The target is a phosphoesterase from Desulfuromonas thiophila, possibly a single domain of it: MKLAVVSDSHWRTVADGRELVGNLLTGPFATADAVLHAGDLVTPDAALLFAPLPLYAVAGNCDSGSDLPTRRLLRFGRWRIGLVHGWGPPAGLEQRVLQVFADQTIDVLVFGHSHVPLCRRIGSLLLLNPGSLTAGRGAMRRSAALLYLGDQDVRAEVIDIDACQQIV

The starting design is a 63-residue minibinder: QSPYLDRRAYARARRLARRRFPGARIEKAVQFRYRSYFLIKTPSGNEYVIRVRRDGRMRVKKL

Co-folded model of the target and the binder:
């Protein structure tokens, strides 16, 4: 199973994300079974851009008054995925998001907030931040991730969206 | 796509689209816990988003 993982889109309008999401859906997300969004969607109707893929999203700091939950525990077969946005300064962010699921068994923790991509293991736990779909809000480059749920293991990779656009 | 599109919300969005946007079709849909969003495309190429709340209230916004 392949999951597309995104966060911190911060689009003001649906139009702002249309081209990027179209390119993702025909490229690295082409065979994805679902999309995880770790928050700061800002414009809820922009979720339409990911259709027809199932979307699992949480509220970020800029999603006040939204219909999104603040955290989710997701199951895909045997794999349990914690999904939360995060809060506070970059220092200690990992510890804060880990604490959200401290009383639960999870295999993957997906979070956002920092706009800094991260793929790191803590024992059997995979800790994943896809970075931001928008540059210039603390992120130097746009990024996303792919999460692969195999029979025996899980793995992820970070996608640097702007690596192919380094034309000066 | 969400496997739990609210069928009542879809029916409301479809009725609104037929009434206000002749010939329009629903292109995409997404379901949140208390709201549904529907992308409408008219024959002229105009696009609208219909939001349907769980209580049946609707908002229409042109893209």
């Amino acid at each position: 199973m392949k999951l597309a993982v995104v966060s911190d889109s911060h689009w003001r309008t649906v139009a702002d994300g249309r081209e990027l999401v179209g390119n993702l859906l025909t490229g690295p997300f082409a065979t994805a079974d679902a999309v995880l969004h770790a928050g700061d969607l800002v414009t809820p109707d922009a979720a339409l851009l990911f259709a027809p893929l199932p979307l699992y999203a949480v509220a970020g700091n800029c999603d006040s008054g939204s219909d999104l939950p603040t955290r989710r525990l997701l199951r895909f077969g045997r794999w349990r995925i914690g999904l939360v946005h995060g809060w506070g300064p970059p220092a200690g962010l990992e510890q804060r998001v880990l604490q959200v699921f401290a009383d639960q068994t999870i295999d993957v923790l997906v979070f956002g907030h920092s706009h800094v991509p991260l793929c790191r293991r803590i024992g059997s736990l995979l800790l994943l931040n896809p970075g931001s779909l928008t540059a210039g809000r603390g992120a130097m480059r746009r990024s996303a991730a792919l999460l692969y749920l195999g029979d025996q293991d899980v793995r992820a990779e970070v996608i640097d969206i702007d690596a192919c656009q380094q034309i000066v | 796509q969400s496997p739990y599109l609210d069928r009542r919300a879809y029916a409301r969005a479809r009725r609104l689209a037929r009434r206000r946007f002749p010939g329009a079709r629903i292109e995409k849909a997404v379901q949140f816990r208390y709201r549904s969003y529907f992308l409408i495309k008219t024959p002229s190429g105009n696009e609208y988003v219909i939001r349907v709340r769980r209580d049946g209230r609707m908002r229409v916004k042109k893209l």

The target site combines a largely nonpolar patch (P44, A47, L48, A51, L55, L68) with the acidic D45 and D67, and also takes in V14 and R18. The binder lays its β-strands across it. All structures and binding outcomes here are computed by a model, and none has been measured. Each candidate makes one swap in the binder and is compared with the reference, the best design so far.

## Candidate 1: R35A

Problem: What does R35A, in the binder's second strand, do to predicted binding?

Solution: It is predicted to be deleterious. R35 makes a backbone hydrogen bond to target D67, whereas alanine hardly reaches that residue. A long, positive side chain may help hold this segment near the acid. The starting design remains the reference.

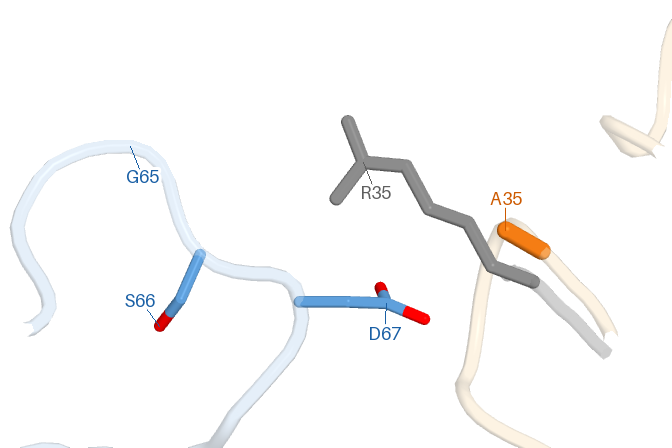
R35A beside target G65, S66 and D67, with the old side chain gray, the new one orange and target residues blue. In every panel, a dashed line is a polar contact in that particular model; the text counts only contacts that most of the models share.

## Candidate 2: Y37R

Problem: How does Y37R, further along that strand, fare?

Solution: The swap is predicted to be beneficial and enters the reference. Tyrosine rests against target P44, D45 and L48. Arginine keeps the packing on P44 and L48 and adds a salt bridge to D45, probably a better match for a spot both greasy and acidic. The binder's N-terminus also gains contacts with target P54, L74 and R75, while binder R33 loses its backbone hydrogen bond to D67.

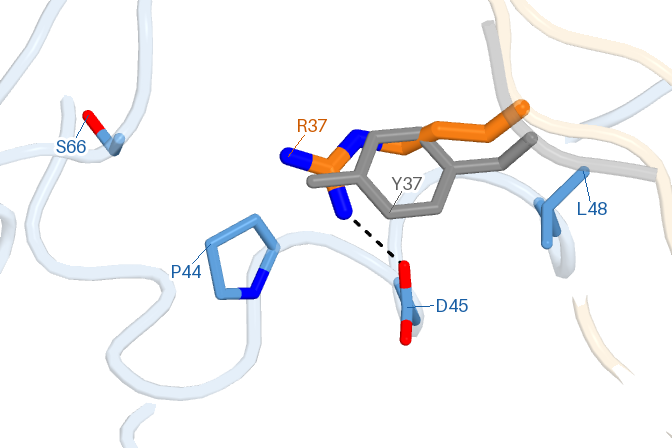
Y37R with target P44, D45 and L48.

## Candidate 3: R37E

Problem: What if R37E reverses the charge there?

Solution: The prediction is strongly deleterious, so R37 stays. Glutamate still lies against target L48, but replaces the salt bridge with a negative charge close to D45, which likely repels it. Binder V30 also loses touch with target L55, and binder V49 with D45.

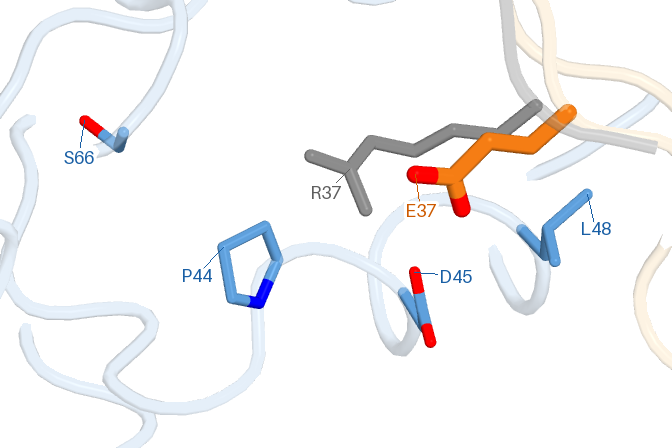
R37E with target P44, D45 and L48.

## Candidate 4: Y34N

Problem: Does Y34N, in the loop between the first two strands, matter?

Solution: It is predicted to be neutral and is not kept. Both residues pack against target D67 and hydrogen-bond to it through the backbone. Asparagine adds another hydrogen bond without evident benefit, and the ring seems dispensable.

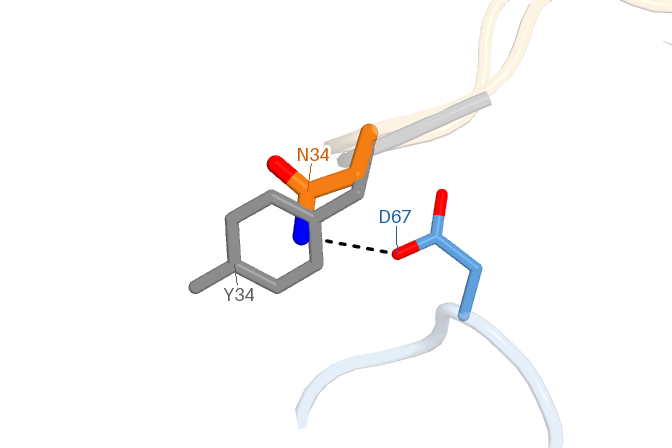
Y34N beside target D67.

## Candidate 5: L39Y

Problem: What follows from L39Y in the second strand?

Solution: A large deleterious effect is predicted, and L39 stays. Leucine packs against target L48, but with tyrosine the model cannot place the binder confidently. The ring may be too bulky here, though there are no reliable new contacts to inspect.

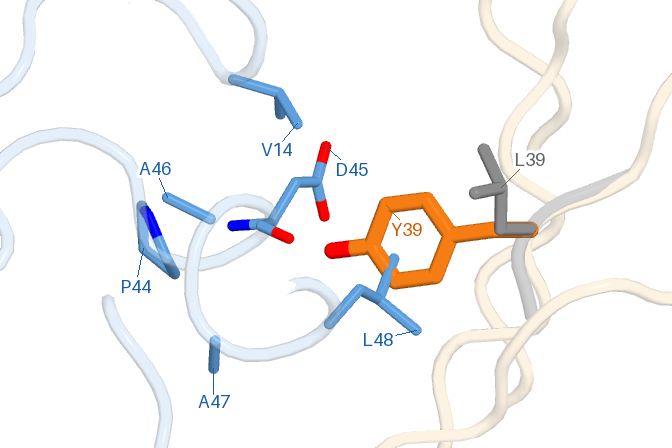
L39Y laid onto the earlier design's pose, with target V14, D45 and L48.

## Candidate 6: R35K

Problem: How does lysine compare with arginine in R35K?

Solution: The exchange is predicted to be neutral, leaving the reference unchanged. Lysine preserves the backbone hydrogen bond and packing with target D67, consistent with either long, positive side chain serving here.

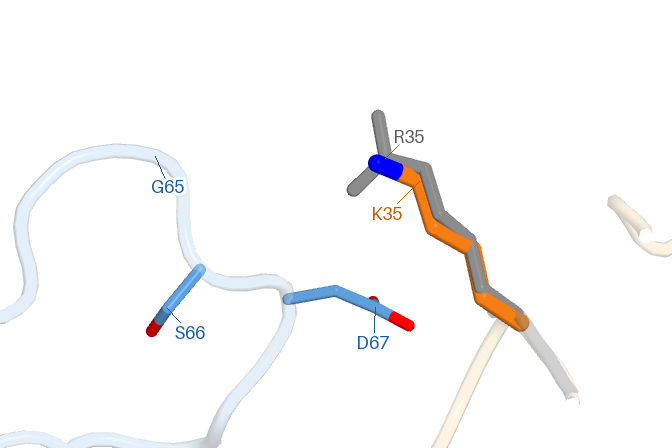
R35K with target G65, S66 and D67.

## Candidate 7: V30I

Problem: What does the extra carbon of V30I do in the first strand?

Solution: It is predicted to be deleterious, so valine stays. V30 sits against target A47, L48 and L55, and isoleucine keeps the leucines but loses A47. The larger side chain may seat less snugly.

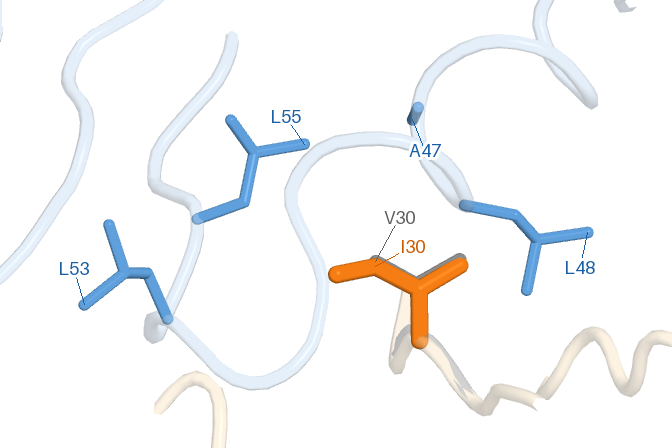
V30I with target A47, L48 and L55.

## Candidate 8: F38L

Problem: What happens when F38L removes a ring from the second strand?

Solution: The swap is predicted to be strongly deleterious and is dropped. Both side chains only graze target L48. Elsewhere, binder K28 gains a hydrogen bond to the target L49 backbone and R37 packs against D45, while V30 loses L55. These shifts hardly explain so large a loss. Because side chains alternate sides along a strand, F38 may instead support the binder's own fold.

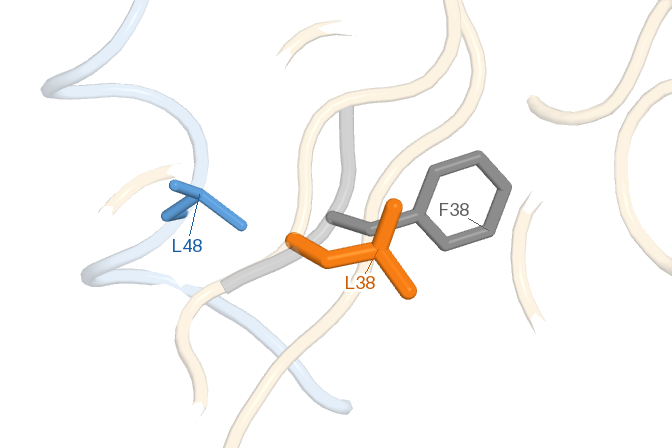
F38L near target L48.

## Candidate 9: R51K

Problem: How does R51K, in the third strand, compare?

Solution: The predicted effect is neutral, and R51 is retained. Its salt bridge to target D45 disappears with lysine, but binder K61 forms one instead, which may compensate.

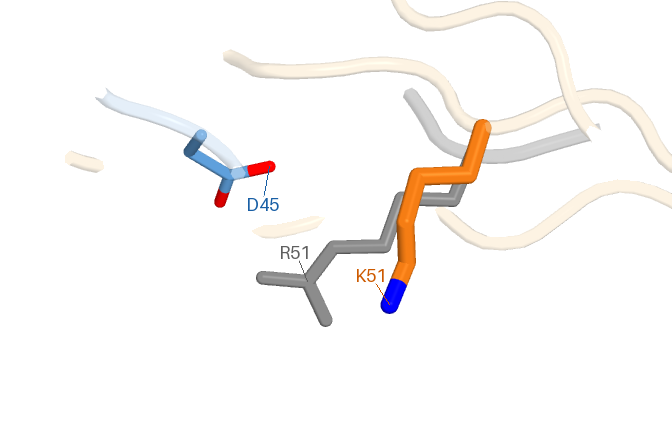
R51K near target D45.

## Candidate 10: F32Y

Problem: What does adding a hydroxyl through F32Y do to the first strand's binding?

Solution: It is predicted to be severely deleterious and is discarded. F32 nestles among target P44, A47, D67 and L68, whereas the tyrosine variant has no dependable pose. The hydroxyl may add unwelcome bulk and polarity in mostly nonpolar surroundings.

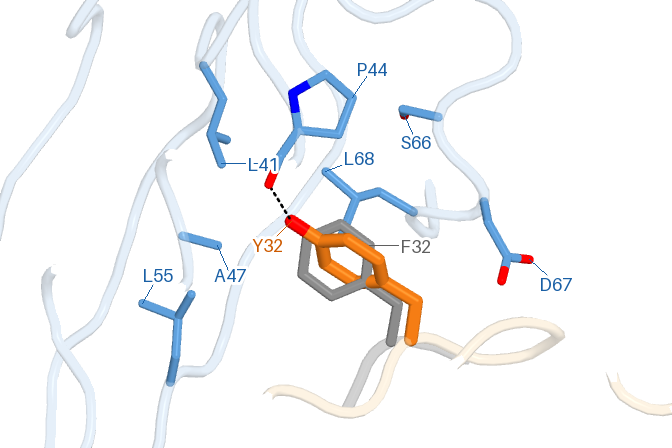
F32Y with target P44, A47, D67 and L68.

## Candidate 11: R35Y

Problem: How does an aromatic residue fare in R35Y?

Solution: A deleterious effect is predicted, so R35 stays. Tyrosine packs against target D67 but lacks the backbone hydrogen bond. Binder Q1 loses target L74 and R75, and K61 replaces R51 in pairing with D45. Bulk alone apparently cannot substitute for a flexible, positive side chain.

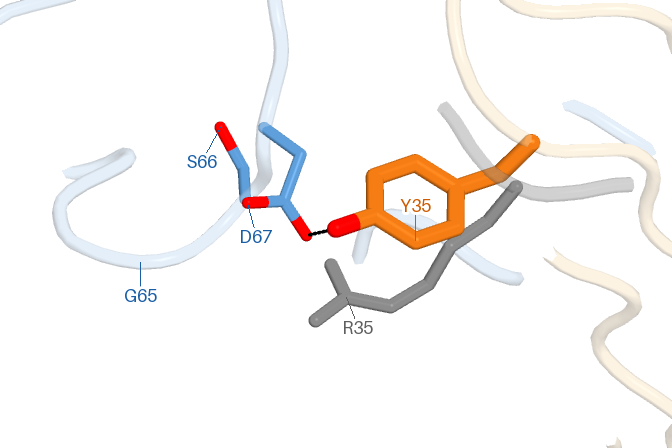
R35Y with target G65, S66 and D67.

## Candidate 12: K61R

Problem: What about K61R, in the fourth strand?

Solution: This is predicted to be neutral, and the reference stands. In this pose, lysine and arginine both only brush target D45 and carry the same charge, so little changes.

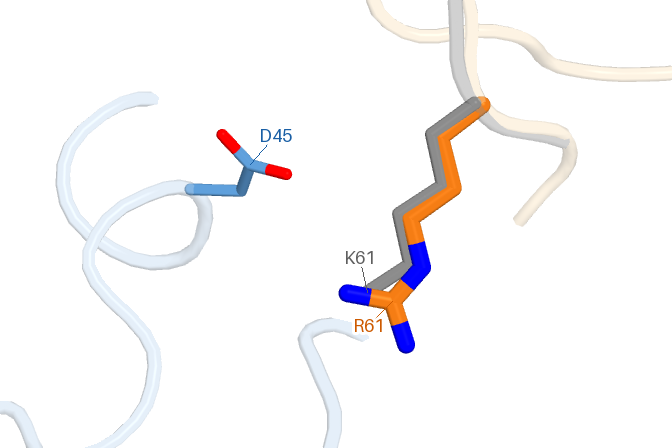
K61R near target D45.

## Candidate 13: F38I

Problem: How does the branched side chain of F38I fare?

Solution: The prediction is strongly deleterious, and F38 remains. Isoleucine, like phenylalanine, has scant contact with target L48, so the interface offers no explanation. Together with F38L, this suggests that the binder's structure depends on the ring.

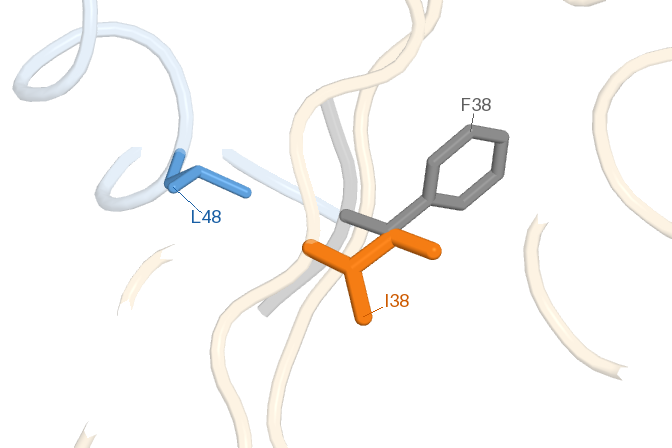
F38I near target L48.

## Candidate 14: F32L

Problem: What does the smaller side chain of F32L do?

Solution: It is predicted to be beneficial and joins Y37R in the reference. Leucine keeps target P44, A47 and L68, and trades D67 for L55. A compact hydrocarbon seems to fit this nonpolar patch better than either ring. Binder Y4 gains target P54 and R33 hydrogen-bonds to the D67 backbone, while Q1 loses L74 and R75, and R35 loses its backbone bond to D67.

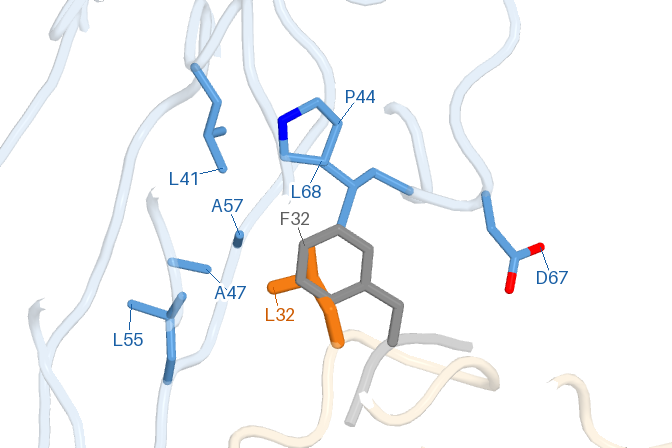
F32L with target P44, A47, L55 and L68.

## Candidate 15: K28Y

Problem: What comes of K28Y in the first strand?

Solution: It is predicted to be highly deleterious, so lysine stays. K28 lies along target L48 and A51 and hydrogen-bonds to the A51 backbone. With tyrosine, the binder's placement becomes uncertain. A rigid ring may be unable to follow the path of the slender lysine.

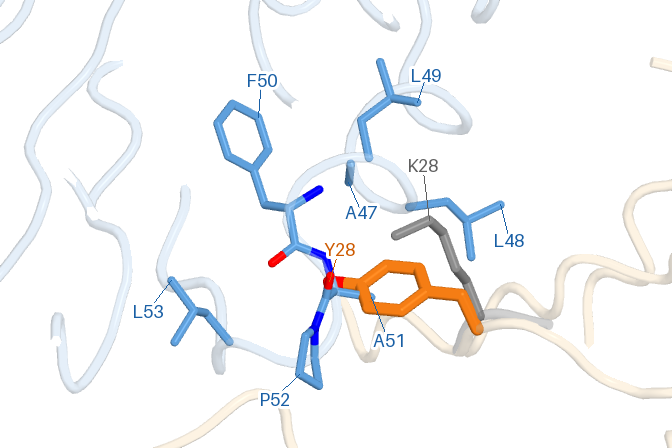
K28Y laid onto the earlier design's pose, with target L48, L49 and A51.

## Candidate 16: L63V

Problem: Does L63V, at the binder's C-terminus, make a difference?

Solution: The swap is predicted to be deleterious and is set aside. Leucine packs against target V14, while the shorter valine only skims V14 and A15. Binder R51 regains its salt bridge to D45, apparently too little to offset the lost reach.

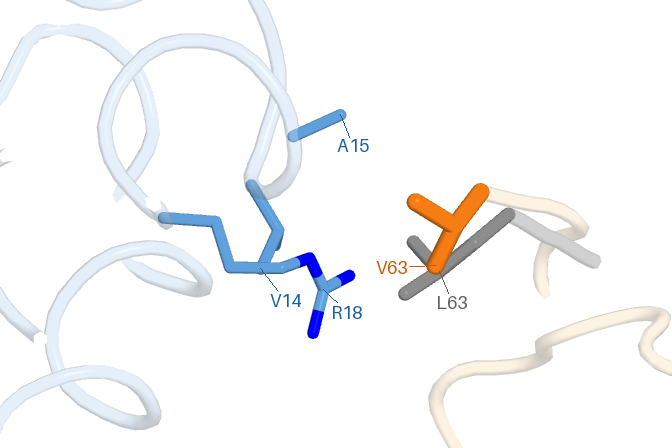
L63V with target V14, A15 and R18.

## Candidate 17: R33G

Problem: What happens when R33G removes a side chain from the loop after the first strand?

Solution: A large beneficial effect is predicted, and G33 enters the reference. Arginine packs against target L68 and P69 and hydrogen-bonds to the D67 backbone, while glycine makes little contact. Yet its neighbours gain: binder L32 reaches target L41, R35 forms a salt bridge with D67, and Q1 bonds to the D67 backbone, although K28 loses its bond to A51. Glycine's small size and backbone freedom may let the loop settle better.

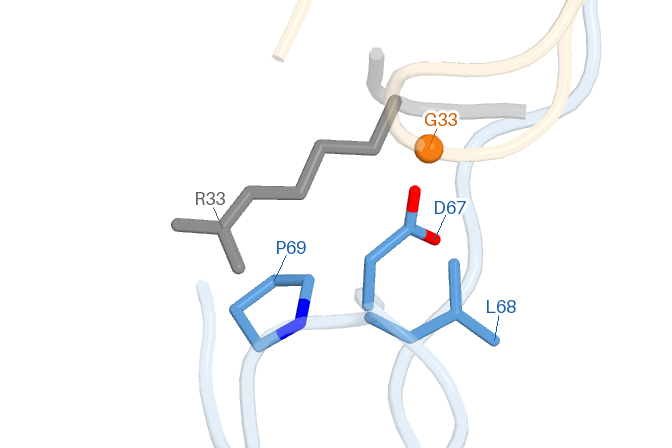
R33G with target D67, L68 and P69.

## Candidate 18: L39F

Problem: How does L39F, a ring without a hydroxyl, fare?

Solution: It is predicted to be strongly deleterious, and L39 stays. In place of leucine's packing on target L48, the model finds no trustworthy arrangement. Since tyrosine behaves likewise, ring size or shape is a likelier cause than polarity.

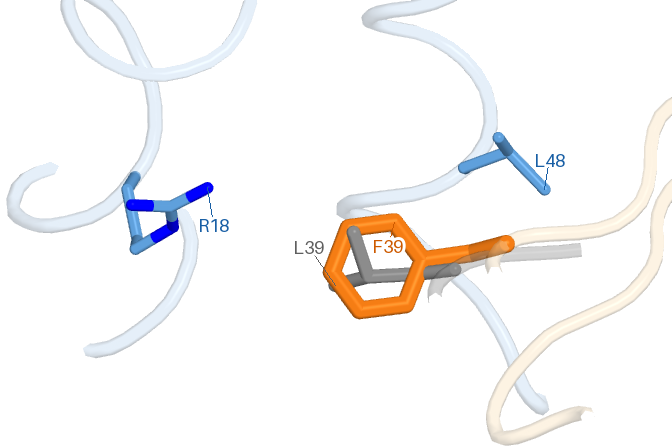
L39F with target R18 and L48.

## Candidate 19: R35K

Problem: What does R35K do now that L32 and G33 are in place?

Solution: It is again predicted to be neutral, and R35 is retained. Lysine gives up arginine's salt bridge and scarcely meets target D67. That particular bridge seems dispensable, perhaps because a positive charge remains nearby.

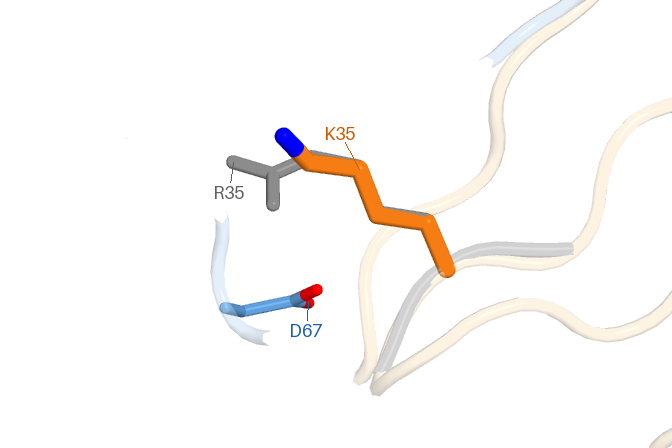
R35K near target D67.

## What the target wants

The best design carries F32L + R33G + Y37R. It has a confidently modelled interface and is predicted to bind far better than the start.

Its sequence is: QSPYLDRRAYARARRLARRRFPGARIEKAVQLGYRSRFLIKTPSGNEYVIRVRRDGRMRVKKL

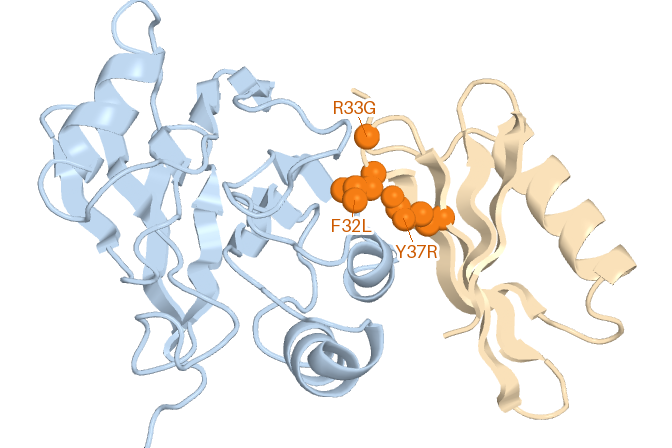
The final complex, with the target pale blue, the binder pale orange and side chains that differ from the start as orange spheres.

The predictions favor closely fitted aliphatic side chains on the target's nonpolar patch: valine at binder position 30, and leucine at 32 and 39. Lysine at 28 lies along target L48 and A51, and leucine at 63 reaches V14. Tyrosine at 28 or 32, either tested ring at 39, isoleucine at 30 and valine at 63 are all disfavored.

Near the target's acids, the predictions favor positive charge: arginine at binder position 37 for D45, where glutamate should be avoided, and arginine or lysine at 35 for D67, in preference to alanine or tyrosine. Binder positions 51 and 61 accept either basic residue, and 34 accepts tyrosine or asparagine. Binder E47 pairs with target R18, V49 packs on D45 and L48, and the N-terminus lies against P54 to Y56 and P69, though no swap tests these.

The predictions also favor glycine at 33 and phenylalanine at 38. Both make little contact with the target, and probably matter by shaping the binder that presents the other side chains.